The binder covered a surface of the abasic site processing protein from Alphaproteobacteria made up of an exposed β-strand, a neighboring patch of nonpolar side chains, a short helical stretch and loops bearing acidic residues. The starting design, a 73-residue minibinder, paired its third strand with the exposed strand and laid its helix alongside. All structures and binding effects described here were computed, and none was measured in the laboratory.

Target sequence: MEPVEEVRPTDPARAVRALNDAEAELAQMRFGFPPPAPKRPPVINFRSEGRRFGNGPTSGRALVPVSGFYEFTGDKYPKTRWLLRGADAEPLALAALWRAGPDGDAFSLLTAEPGPDVAPYHSRGVLPLPPDRWADWLFDRVEASELLIPPPAGTLVAEAAPRPGK

Starting binder sequence: MRERVLERREIEIDDNGERVTFIAELIDRRDDDDDDDDDPSKLTVRFRYPEGASGRAFFRAILRLWERLFRRR

Predicted structure:
């Protein structure tokens, strides 16, 4: 069993981006764009609806390989933490946007309305893309609106995942 | 800035019972003349994207290469 990978705001993480129309690279990037204003948190999620995402020299489409991701439920602290991962136990690739910045490259996870597997846990969902569409996304071959859709029911499973010692 | 190829690796994956091979390169862009030799943002894994191959097996392979080569940070 492979360890669950946690990605927290400002932690180093890794993302895949296109270098040209045939080559890509896996590189370390910061999770979260710099805050939009003083005392605001980093931008770790970016709403995808109605937006066009193209590749350029200082920003572009990315895929973030993860073993799973966390969602939180409950009206009162402490909230219940849930681990969501692929039903087939394989890694996910989350759609993301990367940007160059003064402190190096960063990414933000693209979100949409939740799919059926995420809706019980949160009102927004990250977007694990099907593997046969990764190149279409990564190399800007297909419009974002055709790709950035919630995965069908049965793609993800959830289990409660209490934080150790916190 | 010069880049160095630290390793070039042929990676074989199983794509639904068919063996597919692709090339991945570990690239080092750290400058020998300053203090960025500890900066992991200057190390990348470059590859020609394997058209038509199983993306999950491919991503698993490049992540293992990354983990083997970068886990010292």
């Amino acid at each position: 069993m492979e360890p669950v990978e946690e990605v927290r705001p400002t932690d180093p993480a890794r993302a895949v981006r296109a270098l040209n129309d045939a080559e890509a690279e896996l590189a370390q990037m910061r999770f979260g764009f710099p805050p939009p204003a003083p005392k605001r948190p980093p931008v770790i999620n970016f709403r995808s609806e109605g937006r066009r995402f193209g590749n350029g020299p200082t920003s572009g489409r990315a895929l973030v390989p993860v073993s799973g991701f966390y969602e939180f439920t409950g009206d009162k602290y402490p909230k219940t933490r849930w681990l969501l991962r692929g039903a087939d136990a394989e890694p996910l690739a989350l759609a993301a946007l990367w940007r160059a910045g003064p402190d190096g490259d960063a990414f933000s996870l693209l979100t949409a309305e939740p799919g059926p597997d995420v809706a019980p846990y949160h009102s927004r969902g990250v977007l694990p893309l099907p593997p046969d569409r990764w190149a279409d996304w990564l190399f800007d071959r297909v419009e974002a609106s055709e790709l950035l859709i919630p995965p069908p029911a049965g793609t993800l499973v959830a289990e409660a995942a209490p934080r150790p010692g916190k | 800035m010069r880049e160095r190829v630290l390793e070039r690796r042929e990676i074989e994956i199983d794509d639904n019972g068919e063996r597919v091979t692709f090339i991945a390169e570990l690239i080092d862009r750290r400058d020998d003349d300053d203090d960025d030799d500890d900066d992991p943002s200057k190390l990348t894994v470059r590859f020609r994207y394997p058209e038509g191959a199983s993306g999950r097996a491919f991503f698993r392979a490049i992540l293992r290469l990354w983990e083997r080569l970068f886990r010292r940070r």

Substitutions refer to binder positions. Each variant was made from, and compared with, the parent sequence, meaning the best design up to that point.

### Variant 1: R46A and F47Y

Were R46A and F47Y made together, binding would be expected to be severely compromised. In the parent's third strand, R46 lay against target L19, while F47 formed a backbone hydrogen bond with target A24 and rested on A24 and E25. The variant could not be placed reliably on the target. Shortening the arginine may have removed useful packing, or the added hydroxyl may have fitted poorly, but the two effects could not be separated.

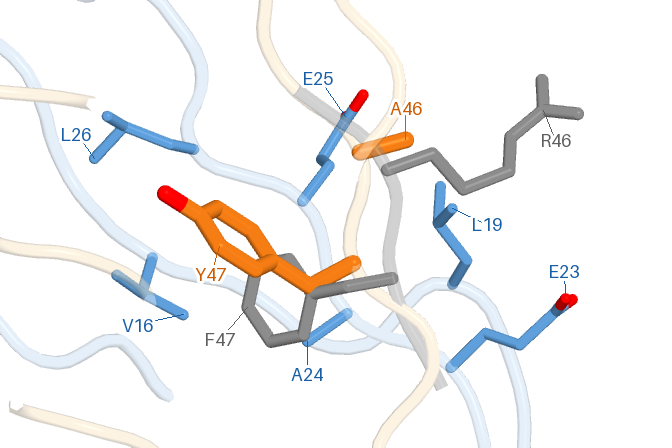
R46A and F47Y near target L19, A24 and E25, with old side chains in gray, new ones in orange and target residues in blue. Only one of the repeated predictions is pictured each time, with dashes for its possible hydrogen bonds; the text goes by what most predictions agree on, which may be fewer bonds.

### Variant 2: S41N

Binding was examined for S41N, and the prediction was a loss relative to the parent sequence. Serine and asparagine alike only grazed target Q28 from this loop position. Elsewhere, binder R56 lost its packing against target W134, although the local contacts offered no clear explanation for the decline.

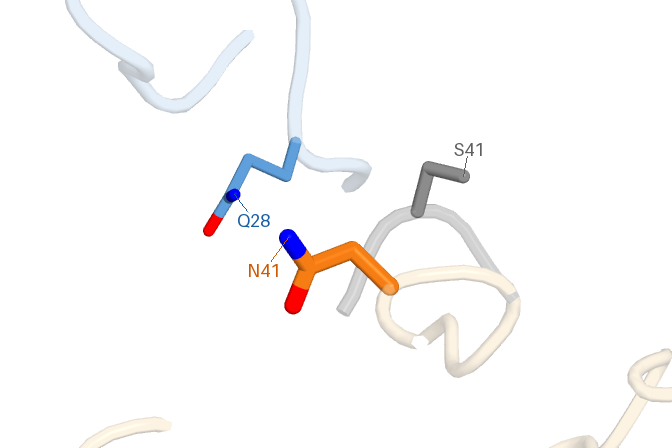
S41N beside target Q28.

### Variant 3: E51R

E51R gave no appreciable change in predicted binding. The loop glutamate had formed a salt bridge with target R141, whereas the arginine made no lasting contact. Since even charge reversal was tolerated, that bridge probably contributed little, as is common for ion pairs exposed to water. The parent was retained.

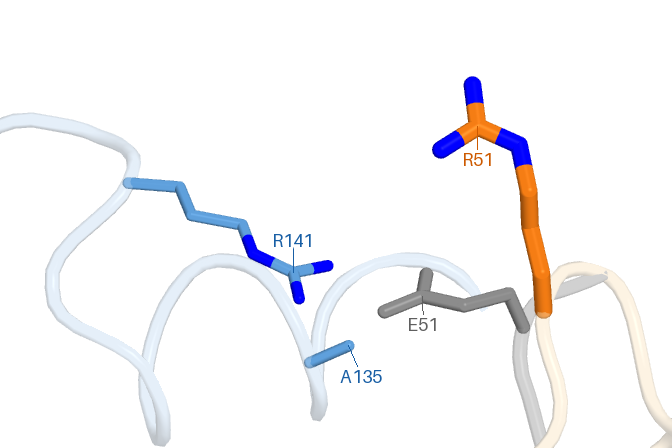
E51R with target A135 and R141.

### Variant 4: R48L and R56Q

Relative to the parent sequence, the variant with R48L and R56Q was predicted to bind much worse. Strand residue R48 had only brushed target A22 and E23. Helix residue R56 had formed a salt bridge with target D88 and lain against E90, P131 and W134. No dependable complex emerged. Both substitutions removed positive charge near acidic target residues, a plausible cause, though neither could be blamed individually.

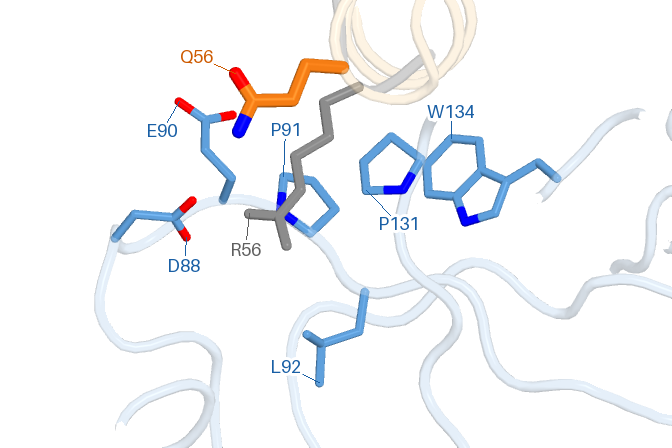
R56Q near target D88, E90, P131 and W134, with the variant superimposed on the earlier design's pose.

### Variant 5: R60K

In silico, R60K left predicted affinity essentially unaltered. Lysine preserved this helix position's salt bridge with target E90 and added contact with P91, while binder R56 lost its packing on target W134. Either basic side chain apparently suited the acidic loop. The substitution was not carried forward.

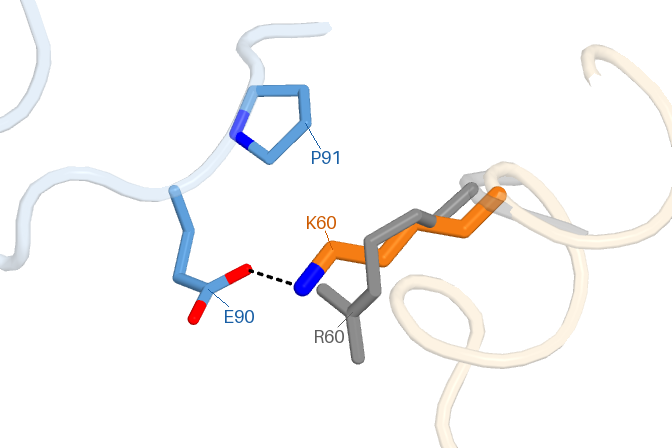
R60K beside target E90 and P91.

### Variant 6: W66N

Swapping in W66N produced a far weaker binder in the model. The helix tryptophan had spread across target R14, L26, A27 and Q28, and with asparagine the binder had no well-defined position. An indole ring offers a broad face to both nonpolar groups and arginine side chains, which a small polar amide presumably could not replace.

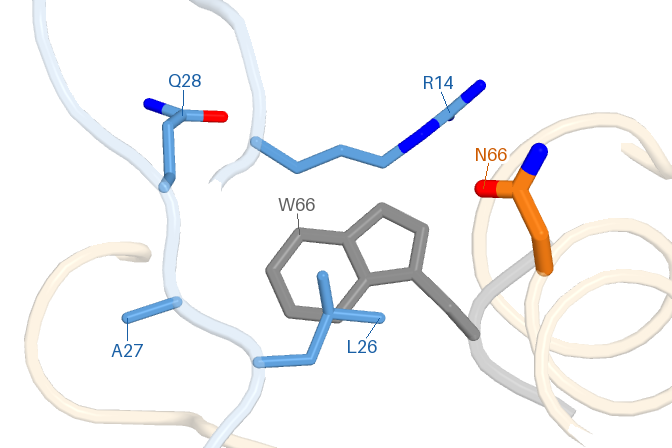
W66N near target R14, L26, A27 and Q28, with the variant superimposed on the earlier design's pose.

### Variant 7: Y49I and E67W

With Y49I and E67W in place, binding was predicted to be greatly impaired. Y49, in the loop after the third strand, had made a backbone hydrogen bond with target A22 and nestled against A135, L138 and F139. Helix residue E67 had no persistent target contact. The variant yielded no trustworthy binding geometry. Loss of the tyrosine's packing was the likelier cause, but this pair alone could not establish that.

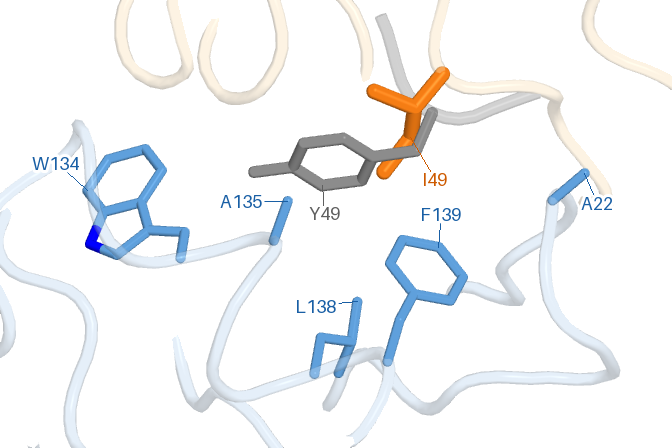
Y49I with target A22, W134, A135, L138 and F139.

### Variant 8: Y49I

When Y49I was examined alone, the computed result was a large loss against the parent sequence. Again no reliable complex formed, so this substitution sufficed without E67W. Isoleucine is hydrophobic but shorter than tyrosine and branched near the backbone. It probably could not reach across target A135, L138 and F139 as the flat ring had.

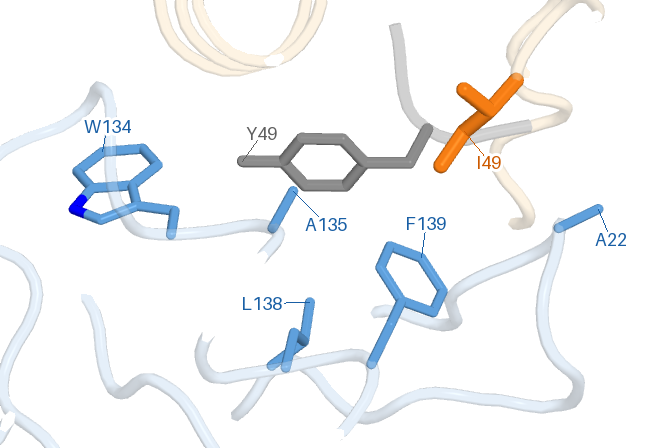
Y49I beside target A22 and the helical residues W134, A135, L138 and F139.

### Variant 9: T44N and W66V

T44N with W66V gave a much worse binder by prediction. Strand residue T44 had hydrogen-bonded to target E25 and packed against E25 and A27, close to the surface covered by binder W66. The variant's placement was uncertain. Valine lacks the area of tryptophan, consistent with the W66N result, but asparagine also favors strands less than threonine does and may have contributed.

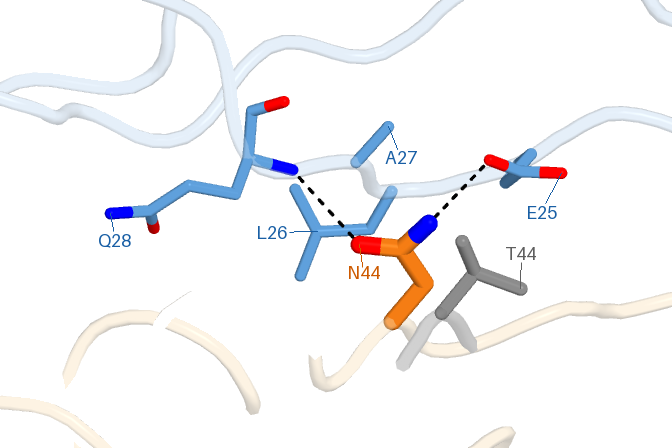
T44N along target E25, L26, A27 and Q28.

### Variant 10: V45I and F47A

Compared with the parent sequence, the variant with V45I and F47A was predicted to bind better. Both strand positions kept their backbone hydrogen bonds, 45 with target L26 and 47 with target A24. The phenylalanine's packing on A24 and E25 disappeared, as did the bridge from binder E51 to target R141. New contacts joined binder R46 to target E25, binder F58 to target A24, and binder L63 to target L26.

Removing the ring may have let the helix settle closer to the target strand, with isoleucine adding nonpolar bulk nearby. Neither substitution could be credited alone, and both entered the new parent sequence.

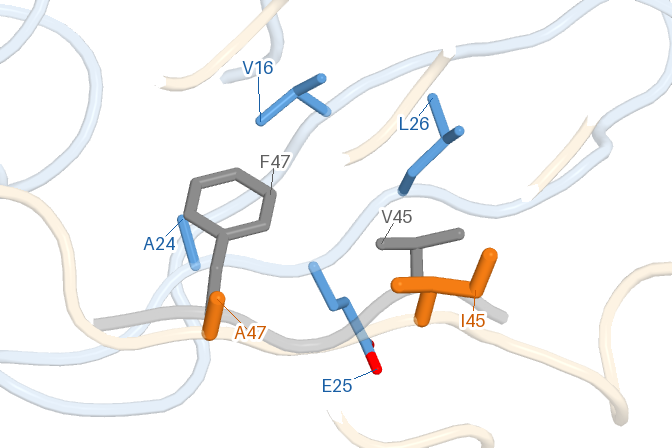
V45I and F47A with target V16, A24, E25 and L26.

### Variant 11: F59L

In silico, F59L lowered the expected affinity sharply. From the helix, phenylalanine had contacted target V16, L63, P65 and W134, whereas leucine reached only P65 and W134. Binder R46 also shifted from target E25 to E23. The smaller side chain apparently left this hydrophobic pocket underfilled.

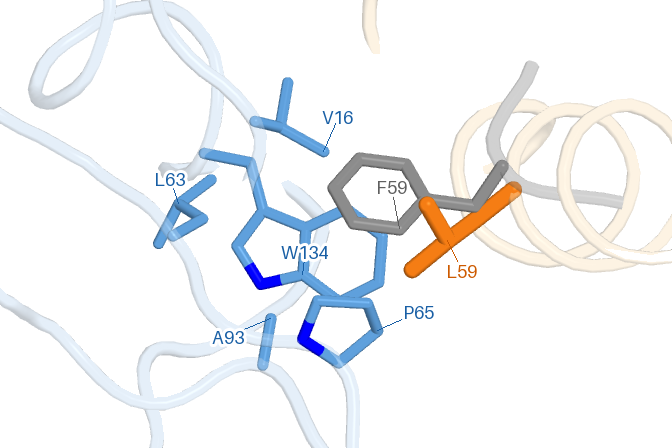
F59L among target V16, L63, P65, A93 and W134.

### Variant 12: L43F and W66I

Introducing L43F and W66I left a binder predicted to be much weaker. Strand residue L43 had no consistent target contact, while W66 had covered target R14 and L26 through Q28. No convincing complex was obtained. Isoleucine probably covered too little of that surface, like the earlier replacements, although phenylalanine at 43 could also have disturbed the binder's fold.

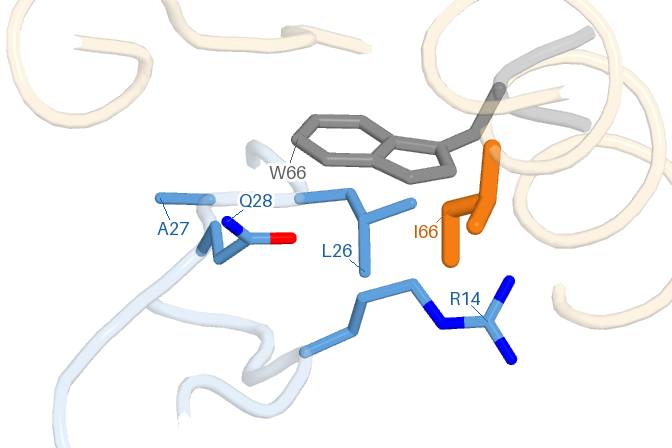
W66I near target R14, L26, A27 and Q28, with the variant superimposed on the earlier design's pose.

### Variant 13: A47V

If A47V were made, binding would be expected to suffer greatly. Alanine had made a backbone hydrogen bond with target A24, but the valine variant could not be positioned with confidence. Size alone was an incomplete explanation, because the starting design had accommodated phenylalanine here. Branching next to the backbone may have crowded the paired strands or the adjacent helix.

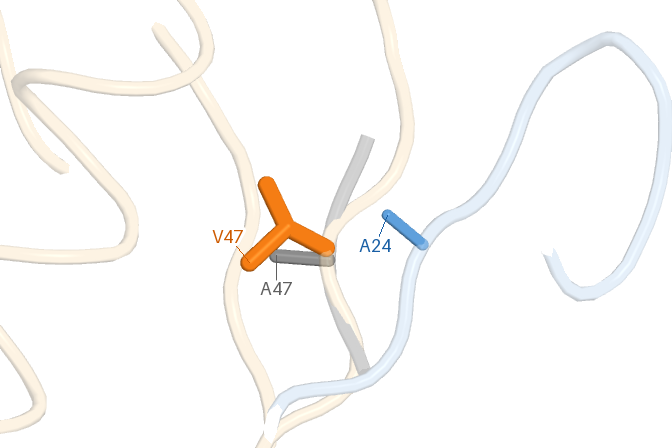
A47V opposite target A24.

### Variant 14: P40L

For P40L, modelled binding was on a par with the parent sequence. The loop proline had rested on target Q28, and leucine found no stable partner. Binder W66 lost contact with target A27, and binder E25 approached the like-charged target E23. The proline contact thus appeared dispensable, and the parent was kept.

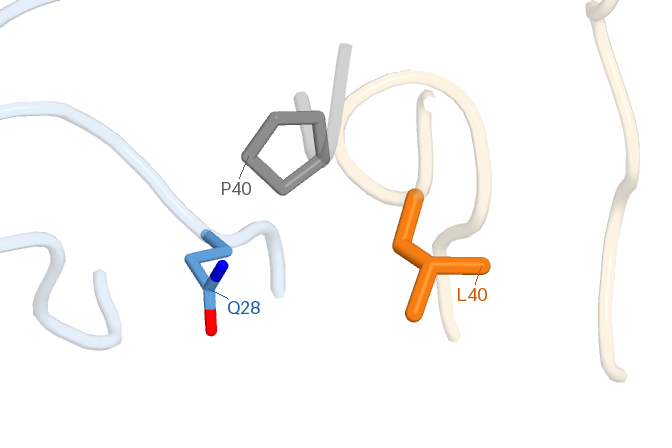
P40L near target Q28.

### Variant 15: R48I

R48I gave a far poorer binder in the calculations. Arginine had only skimmed target A22 and E23, while isoleucine packed against E23. Binder R46 moved from target E25 to E23, binder F59 gained target A93, and binder Y49 lost target L138. Arginine may have complemented the acidic strand without a close salt bridge, which would also fit the earlier variant containing R48L. The added packing was no predictor of improvement.

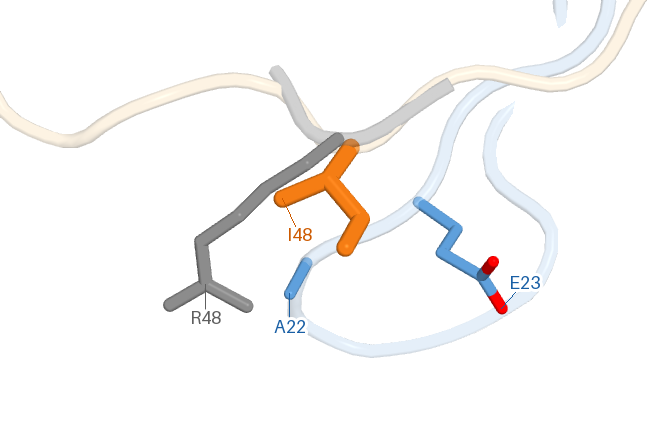
R48I beside target A22 and E23.

### Variant 16: I45A and A47S

Against the parent sequence, I45A with A47S was expected to bind far worse. The backbone hydrogen bonds to target L26 and A24 survived, and binder F59 gained target A93. However, binder Y49 lost target L138, binder L63 lost target P65, and binder W66 lost target A27. A cavity at 45 or a poorly satisfied hydroxyl at 47 could have loosened the surrounding packing despite intact strand pairing.

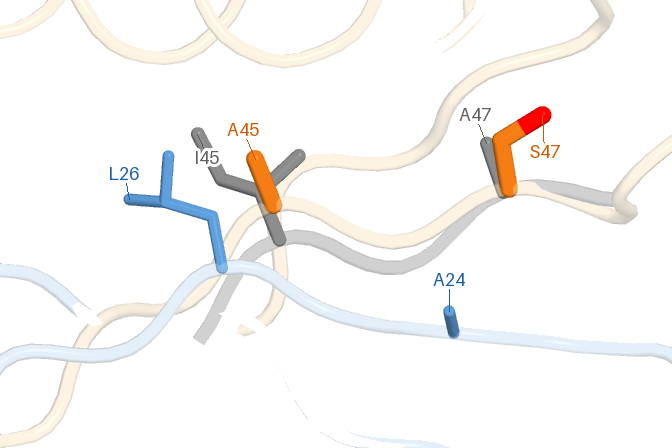
I45A and A47S opposite target L26 and A24.

### Variant 17: I45M

In silico, I45M reduced the computed affinity. Methionine kept the backbone hydrogen bond with target L26, but binder W66 lost contact with target A27. That contact had also vanished harmlessly with P40L, so it explained little. Isoleucine and valine favor strand geometry, and the flexible, unbranched methionine may have supported it less well.

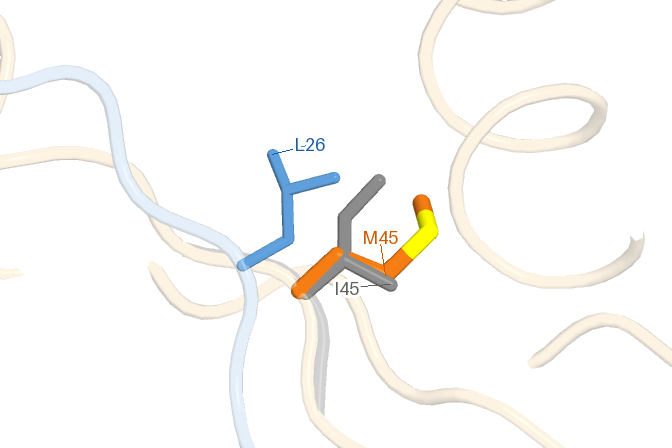
I45M opposite target L26.

### Variant 18: I62V

Swapping in I62V yielded a binder predicted to be stronger. Valine preserved this helix position's packing on target L26. Binder S41 gained a hydrogen bond to target D105, while binder W66 lost target A27. Trimming a methyl group may have eased the helix's fit, although the link to the loop contact was unclear. The substitution was carried forward.

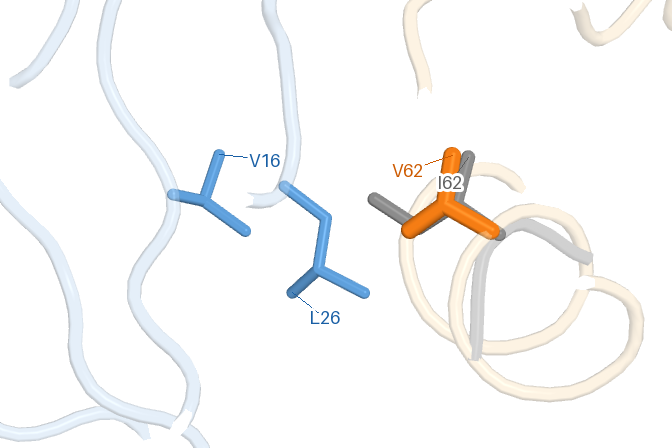
I62V with target V16 and L26.

### Final design and target preferences

The best design combined V45I, F47A and I62V and was predicted to bind far better than the starting design, in a confidently modelled complex.

Final binder sequence: MRERVLERREIEIDDNGERVTFIAELIDRRDDDDDDDDDPSKLTIRARYPEGASGRAFFRAVLRLWERLFRRR

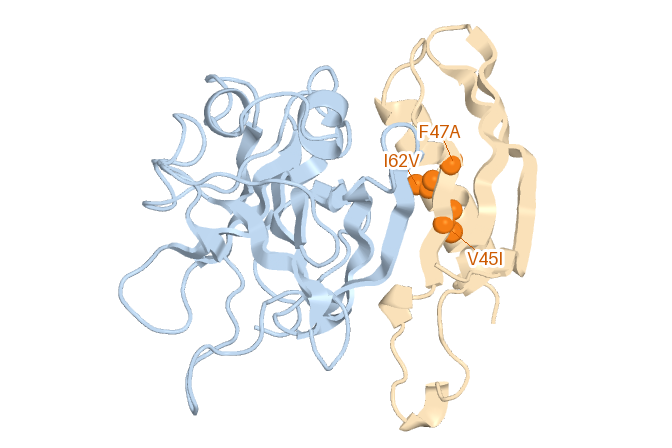
The final complex, with the target in pale blue, the binder in pale orange and side chains differing from the start as orange spheres.

The predictions favored a binder strand paired through the backbone of positions 45, 47 and 49 with target L26, A24 and A22. The preferred combination was isoleucine at 45 and alanine at 47. Methionine at 45, valine at 47, and alanine at 45 together with serine at 47 were disfavored.

Aromatic side chains appeared to carry the interface: binder Y49 on target A135, L138 and F139, binder F59 among target V16, L63, P65 and W134, and binder W66 over target R14, L26 and Q28. Every variant with a smaller residue at these positions had much poorer predicted binding. Between them, binder F58, V62 and L63 covered target A24, V16 and L26, with valine preferred to isoleucine at 62.

Around this core, the models favored keeping binder R48 near target E23 and the small S41 near target D105. Binder R29 and T44 engaged target E25, R56 paired with target E90, and E67 with target R14, although their individual contributions were not isolated. Positions 40, 51 and 60 tolerated the substitutions tried. Overall, the predictions favored preserving the aromatic anchors and adjusting the fit between them, while avoiding isoleucine in place of the arginine beside the acidic strand.